# Nanobody substitutions at the surface of a Geodermatophilus anti-anti-sigma factor

The target was an anti-anti-sigma factor from Geodermatophilus, possibly a single domain of that protein.

Target sequence: MTAHPEDVRPLPGSMTVRDEGDGPVLCLRGEVDTEVATRFKQRQGRTPLLVDAIDAAGVSFLSSTALSILARCVEAAFAVGRRPVLRASSPIVERMLQLSGLQDDFDRPPGTSGRSEPPN

Its binding site comprised helical residues Glu75, Ala76, Phe78, Ala79, Val80, Asp104 and Asp105, and loop residues Pro48, Gly81, Arg83 and Asp107. The binder was a 124-residue nanobody, numbered sequentially rather than by an antibody scheme.

Starting binder: DVQLVESGGGLVHPGGSLRLSCAASGRTSDIRIMGWFRQAPGKDREFVAAIVLSGGITYYADSVQGRFTISRDNDKNSVYLQMNSLKPEDTAVYYCAAVALHTRSSPKRRYAYWGRGTQVTVSS

A model of the two together, with the target as the first chain:
């Protein structure tokens, strides 16, 4: 596997649910492509995807399949009278949420990711 | 717009059963989720159960899981809450509510339509 620097592959991606502390958190990292998202859907099965938060700070690519999973999180939260919480995000995730019309469906805790926080 | 009317509340002894009904009328084709909430005196309104109409997926609060069942009829204009093994802590006003996915008045998705509520009292 010898390659020129310009042939460096992107880091692998993951999509997992972690039950740490206060409940389940959906964690996305790296290149969440169609294959990563499809494997997650297969593991999840028909179980409703109700999570306490979504952590997507480390995401460099987000497939449309992964977006559909986030839309399922929105539906589950709304069904129980909540809004889904996007605890951490990345510029790519925010752009994809905006393009798909989902950006206003998430609550974001104070101290939004991305650029520096404004002063008080 | 959408109107929701609850019925079936009443007084019942602990361990008993009640069936609540919610009839929807008006622009019902826009409804995507129907649910039940309850509010006991001096407490915040809390989620009880919901059904997503397109696929029939159901959700329940932990406190009612296994005792309550939400369902809908074939015409999709009514939902029901079968409440079994009732406890005094289930005493509350029960509200039917609905989420409409697309409205001309607001892009925000939330439970925007509410019934006036029906009283359920569980008492010896």
């Amino acid at each position: 596997m010898t390659a020129h620097p310009e042939d460096v592959r992107p880091l692998p991606g993951s999509m997992t649910v972690r039950d740490e502390g206060d409940g389940p958190v959906l964690c996305l990292r790296g290149e969440v492509d169609t294959e990563v998202a499809t494997r997650f859907k297969q593991r999840q099965g028909r179980t409703p995807l109700l999570v306490d938060a979504i952590d997507a700070a480390g995401v460099s690519f987000l497939s449309s399949t992964a977006l559909s999973i986030l839309a399922r999180c929105v539906e589950a939260a709304f069904a129980v009278g909540r809004r889904p919480v996007l605890r951490a995000s990345s510029p790519i995730v925010e752009r994809m949420l905006q393009l798909s019309g989902l950006q206003d469906d998430f609550d974001r805790p104070p101290g939004t990711s991305g650029r520096s926080e404004p002063p008080n | 717009d959408v109107q929701l009317v609850e019925s079936g509340g009443g007084l019942v002894h602990p361990g008993g059963s009640l069936r609540l009904s919610c009839a929807a009328s008006g622009r019902t084709s826009d409804i995507r989720i129907m649910g039940w909430f309850r509010q006991a005196p001096g407490k915040d309104r809390e989620f009880v159960a919901a059904i997503v109409l397109s696929g029939g997926i159901t959700y329940y609060a932990d406190s009612v899981q296994g005792r309550f069942t939400i369902s809908r009829d074939n015409d999709k204009n009514s939902v029901y809450l079968q409440m079994n093994s009732l406890k005094p802590e289930d005493t509350a006003v029960y509200y039917c509510a609905a989420v409409a996915l697309h409205t001309r008045s607001s892009p925000k998705r939330r439970y925007a339509y509410w019934g006036r509520g029906t009283q359920v009292t569980v008492s010896s």

All structures and binding effects were computed, and would need to be confirmed by experiment. Each round was compared with the parent sequence, the best design up to that point. Substitutions always refer to the binder.

## The surface around target Ala79

In round 1, once I33V+A50D was introduced, the predicted interaction weakened sharply. Binder Ile33 (CDR1) and Ala50 (CDR2) had both rested against target Ala79, and the variant could not be placed reliably. Valine shortened one contact, while aspartate probably brought an unpaired charge against a methyl group.

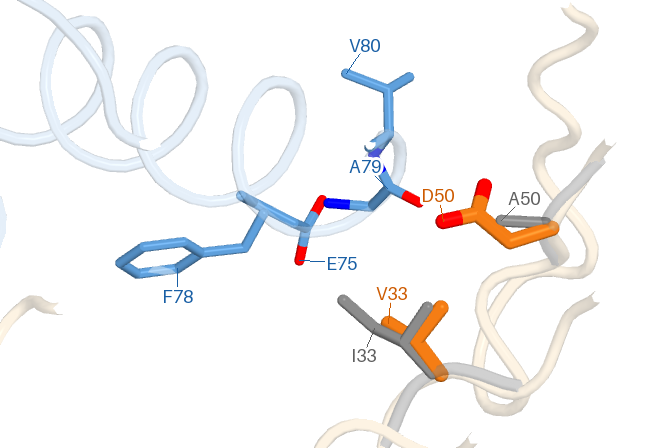
I33V+A50D overlaid on the parent pose near target Phe78, Ala79 and Val80, with old side chains gray, new ones orange and target residues blue. These views use one predicted model apiece and draw its polar contacts as dashes; only those that persist from model to model count as bonds in the text.

For I33V+Y59F in round 2, predicted binding was much lower. Binder Tyr59 (CDR2) had lain across target Pro48, Ala76, Ala79 and Val80. Phenylalanine kept the ring, yet no dependable pose emerged. The missing hydroxyl, the shorter side chain at position 33, or both could have been responsible.

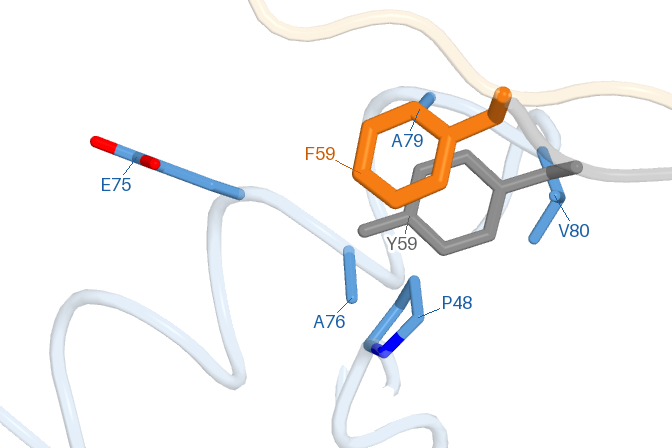
Y59F beside target Pro48, Ala76, Ala79 and Val80.

If round 3's I33F+Y59R were made, binding would probably be severely compromised. The binding geometry became uncertain. Phenylalanine may have crowded target Ala79, and arginine offered a flexible, charged chain to the nonpolar patch that tyrosine had covered.

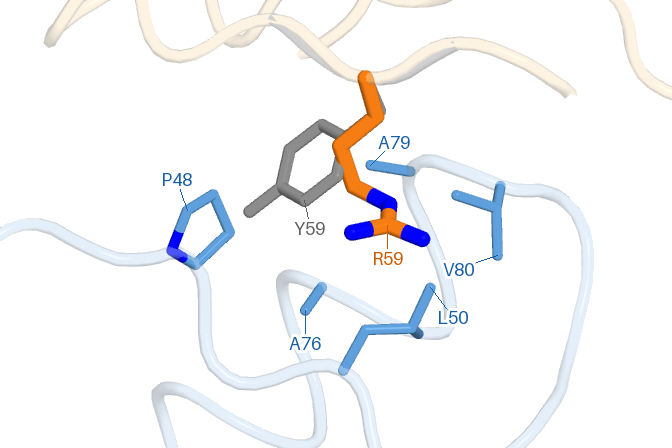
Y59R superimposed on the parent pose near target Pro48, Ala76 and Val80.

With V52T+Y111D in round 4, modelled binding weakened greatly, leaving no clear pose. Binder Val52 (CDR2) had contacted target Glu75, while Tyr111 (CDR3) had hydrogen-bonded to the Ala79 backbone and lain against Ala79 and Gly81. Threonine resembles valine in shape, but aspartate was probably too short and polar to replace the ring.

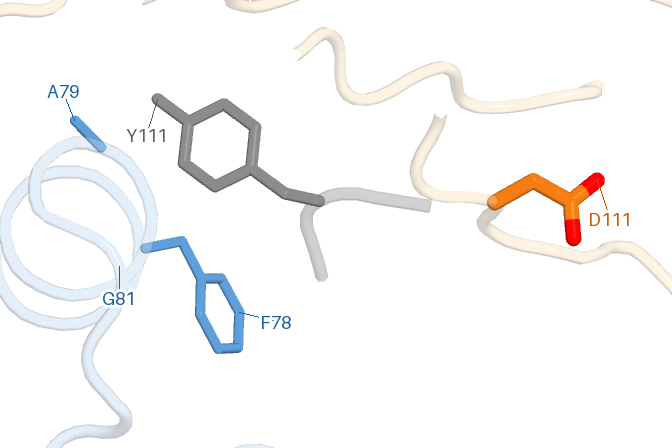
Y111D overlaid on the parent pose near target Phe78, Ala79 and Gly81.

Once Y59T+Y111F was introduced in round 5, the computed interaction became far weaker and the binder's position doubtful. Threonine probably could not span the patch under binder Tyr59, and phenylalanine lacked the hydroxyl that presumably linked Tyr111 to the target backbone.

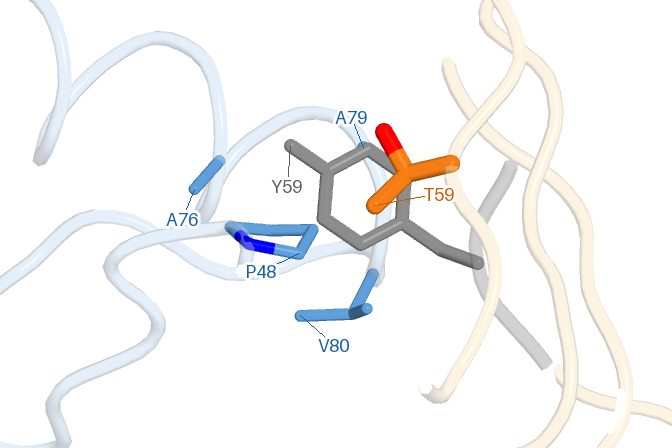
Y59T beside target Pro48, Ala76, Ala79 and Val80.

For Y59W+R109S in round 6, expected binding was far lower, with no well-defined complex. Binder Arg109 (CDR3) had rested on target Phe78 and formed a salt bridge with Asp105. Serine had neither the reach nor the charge for this, and tryptophan may have fitted poorly in place of tyrosine.

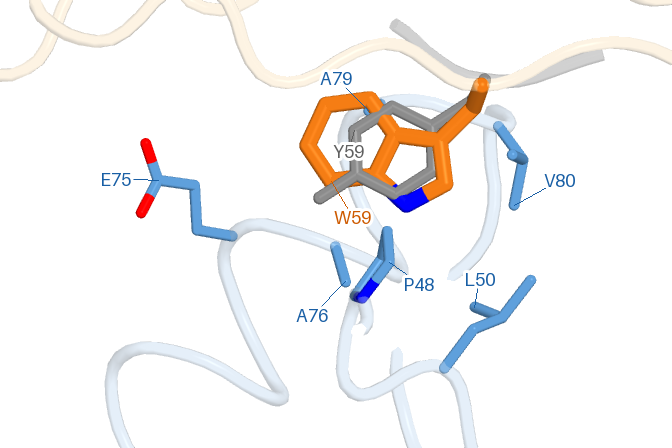
Y59W beside target Pro48, Leu50, Ala76 and Val80.

If Y59F+Y111D were made, as modelled in round 7, binding would probably be badly impaired. The binder again lacked a convincing position. Both tyrosines that contacted target Ala79 had been replaced, and since each substitution had previously appeared only in another pair, their effects remained inseparable.

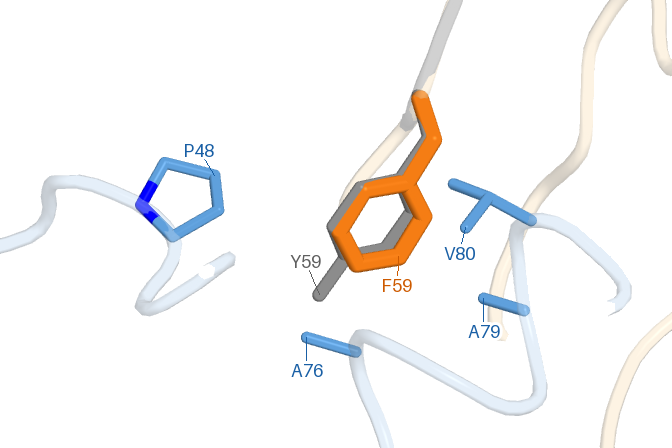
Y59F superimposed on the parent pose near target Pro48, Ala76, Ala79 and Val80.

With I33G+A50Y in round 8, predicted binding fell steeply and no trustworthy pose remained. Glycine removed one side chain from target Ala79, while tyrosine greatly enlarged another. Bulk at one position apparently did not compensate for a gap at the other.

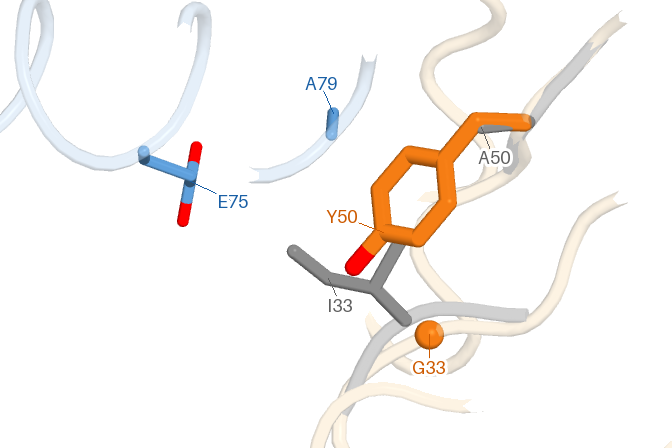
I33G+A50Y overlaid on the parent pose near target Glu75 and Ala79.

Once I33W+Y59L was introduced in round 9, the predicted interaction weakened drastically, and its geometry was unresolved. Both new residues were hydrophobic, suggesting that the surface around target Ala79 required a particular shape as well. The starting design remained the parent sequence.

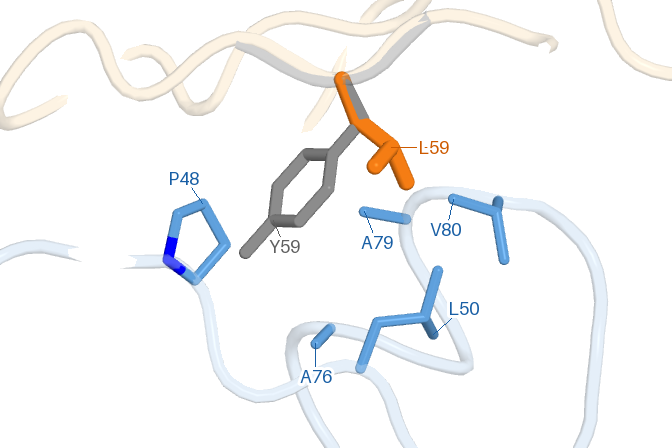
Y59L superimposed on the parent pose near target Pro48, Ala76 and Val80.

## CDR3 and the neighbouring loops

For G55S+K108R in round 10, predicted binding was higher. Neither binder Gly55 (CDR2) nor Lys108 (CDR3) had made a persistent contact. Ser55 now grazed target Arg46, and Arg108 approached the similarly charged target Arg83. These contacts did not explain the gain, but the variant became the parent sequence.

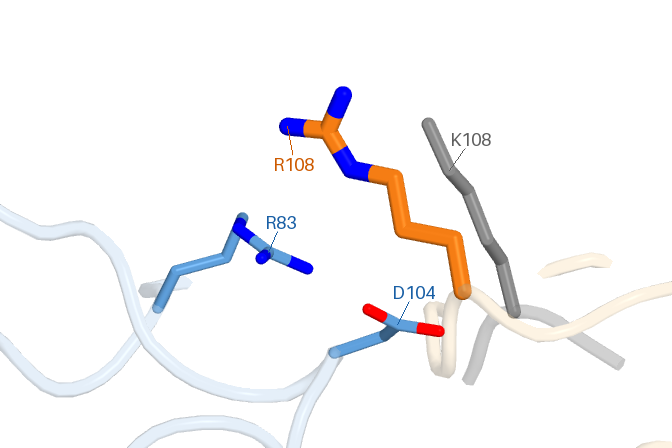
K108R beside target Arg83 and Asp104.

If round 11's Y59A+V99Y were made, binding would probably be heavily compromised. No reliable arrangement was found. Alanine removed the ring of binder Tyr59, and tyrosine may have been too bulky where Val99 (CDR3) had only brushed target Phe78.

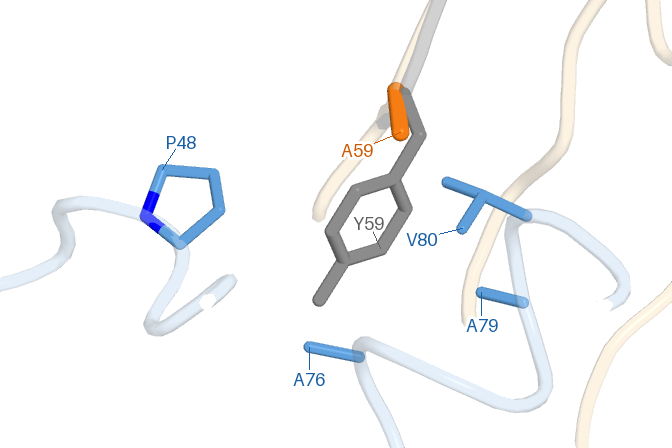
Y59A overlaid on the parent pose near target Pro48, Ala76, Ala79 and Val80.

With R109W+Y111N in round 12, computed binding weakened greatly and the pose became uncertain. Tryptophan could not reproduce the salt bridge from binder Arg109 to target Asp105. Asparagine can donate hydrogen bonds, but probably lacked the reach and flat surface that Tyr111 had presented to Ala79 and Gly81.

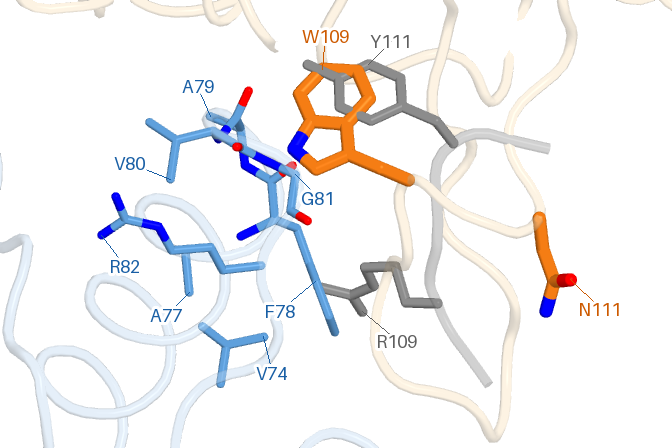
R109W+Y111N superimposed on the parent pose near target Phe78, Ala79 and Gly81.

Once R32Y+S105G was introduced in round 13, the predicted interaction strengthened. Binder Arg32 (CDR1) had made no lasting contact, whereas Tyr32 lay against target Glu75 and hydrogen-bonded to it. Binder position 105 (CDR3) had no stable contact before or after.

Elsewhere, binder Arg108 gained a salt bridge with target Asp107, and Arg109 a backbone hydrogen bond with Arg83. Glycine may have let CDR3 settle differently, although neither substitution was tested alone. Both were carried forward.

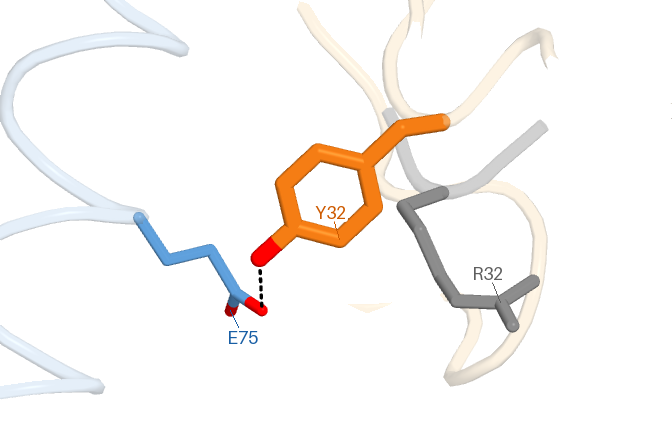
R32Y beside target Glu75.

## CDR2 and CDR3 on either side of the site

For Y59K+P107Y in round 14, expected binding was much lower, without a credible pose. Lysine put a charge where binder Tyr59 had covered target Ala76, Ala79 and Val80. Binder Pro107 had only skimmed target Asp104, but replacing this rigid residue may have disturbed CDR3.

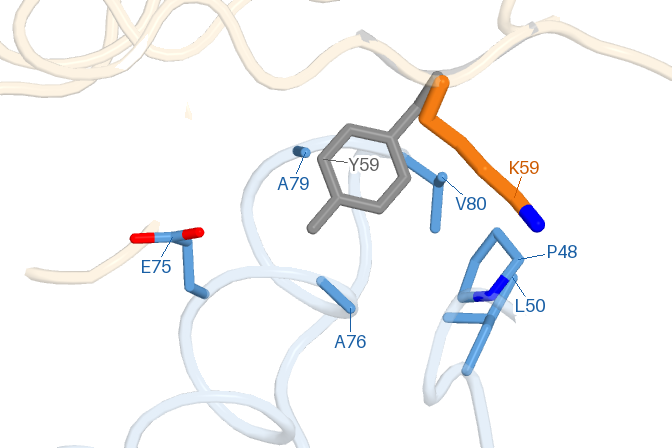
Y59K overlaid on the parent pose near target Ala76, Ala79 and Val80.

If I57N+R109Q from round 15 were made, binding would probably be greatly reduced. The complex could not be modelled with confidence. Binder Ile57 (CDR2) had made only glancing contact with target Glu75, whereas Arg109 had engaged Phe78, Arg83 and Asp105. Like serine and tryptophan before it, glutamine lacked the charge for the salt bridge, a plausible shared cause.

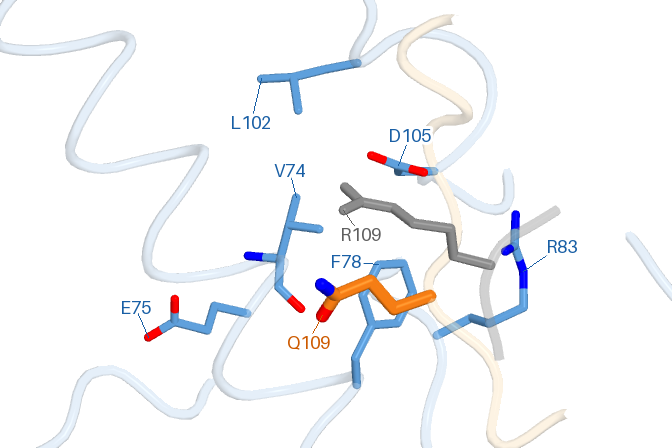
R109Q superimposed on the parent pose near target Phe78, Arg83 and Asp105.

With L53R+I57T in round 16, predicted binding improved. Binder position 53 (CDR2) still had no persistent contact, and Thr57 touched target Glu75 as lightly as isoleucine had. However, binder Tyr59 gained a hydrogen bond to Glu75 and lost its packing against Val80, suggesting an indirect effect through a small shift of CDR2. Both substitutions were retained.

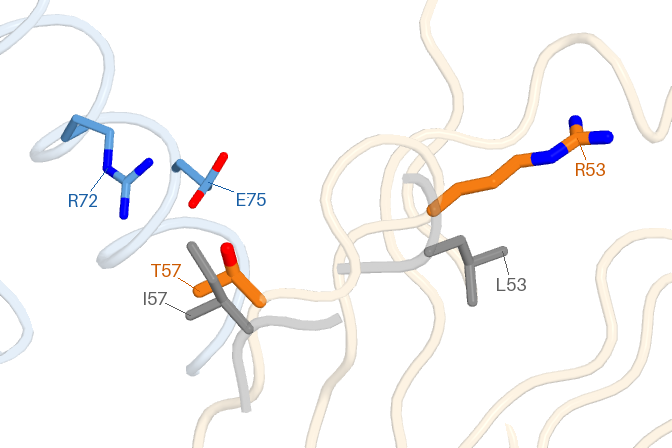
L53R+I57T near target Arg72 and Glu75.

## The complete interface

The best design carried R32Y+L53R+G55S+I57T+S105G+K108R. Its predicted binding was far better than that of the starting design, although the modelled interface was only moderately certain.

Final binder: DVQLVESGGGLVHPGGSLRLSCAASGRTSDIYIMGWFRQAPGKDREFVAAIVRSSGTTYYADSVQGRFTISRDNDKNSVYLQMNSLKPEDTAVYYCAAVALHTRGSPRRRYAYWGRGTQVTVSS

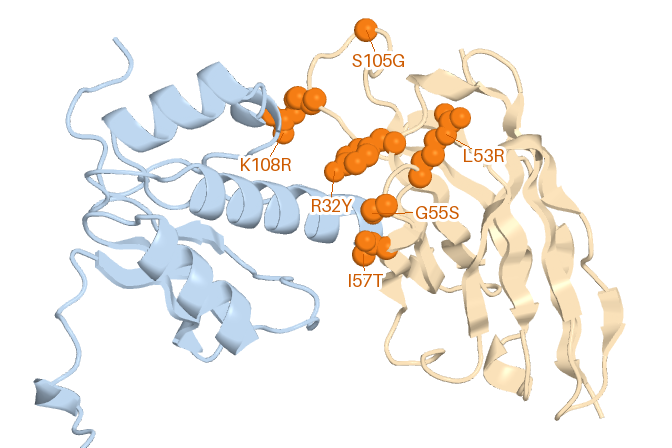
The final complex, with the target pale blue, the binder pale orange and side chains that differ from the start shown as orange spheres.

The predictions favored a close, largely nonpolar fit around target Phe78 to Gly81, supplied by binder Ile33, Ala50 and the framework residues Phe37 and Phe47. They also favored tyrosine at binder positions 59 and 111. Tyr59 covered target Pro48, Ala76 and Ala79 and hydrogen-bonded to Glu75, while Tyr111 covered Ala79 and Gly81 and hydrogen-bonded to the Ala79 backbone.

At the rim, the models favored long, positive side chains facing the target's aspartates, with binder Arg109 paired to Asp105 and Arg108 to Asp107. Binder Tyr32 and Val52 packed against target Glu75, although the Tyr32 hydrogen bond was absent from the final model.

The predictions argued against resizing or charging the residues around target Ala79, replacing Tyr59 or Tyr111, or removing the charge of Arg109. Because substitutions were always paired, these single-position preferences remained inferences. Every predicted gain came from changing peripheral positions while leaving the central side chains in place.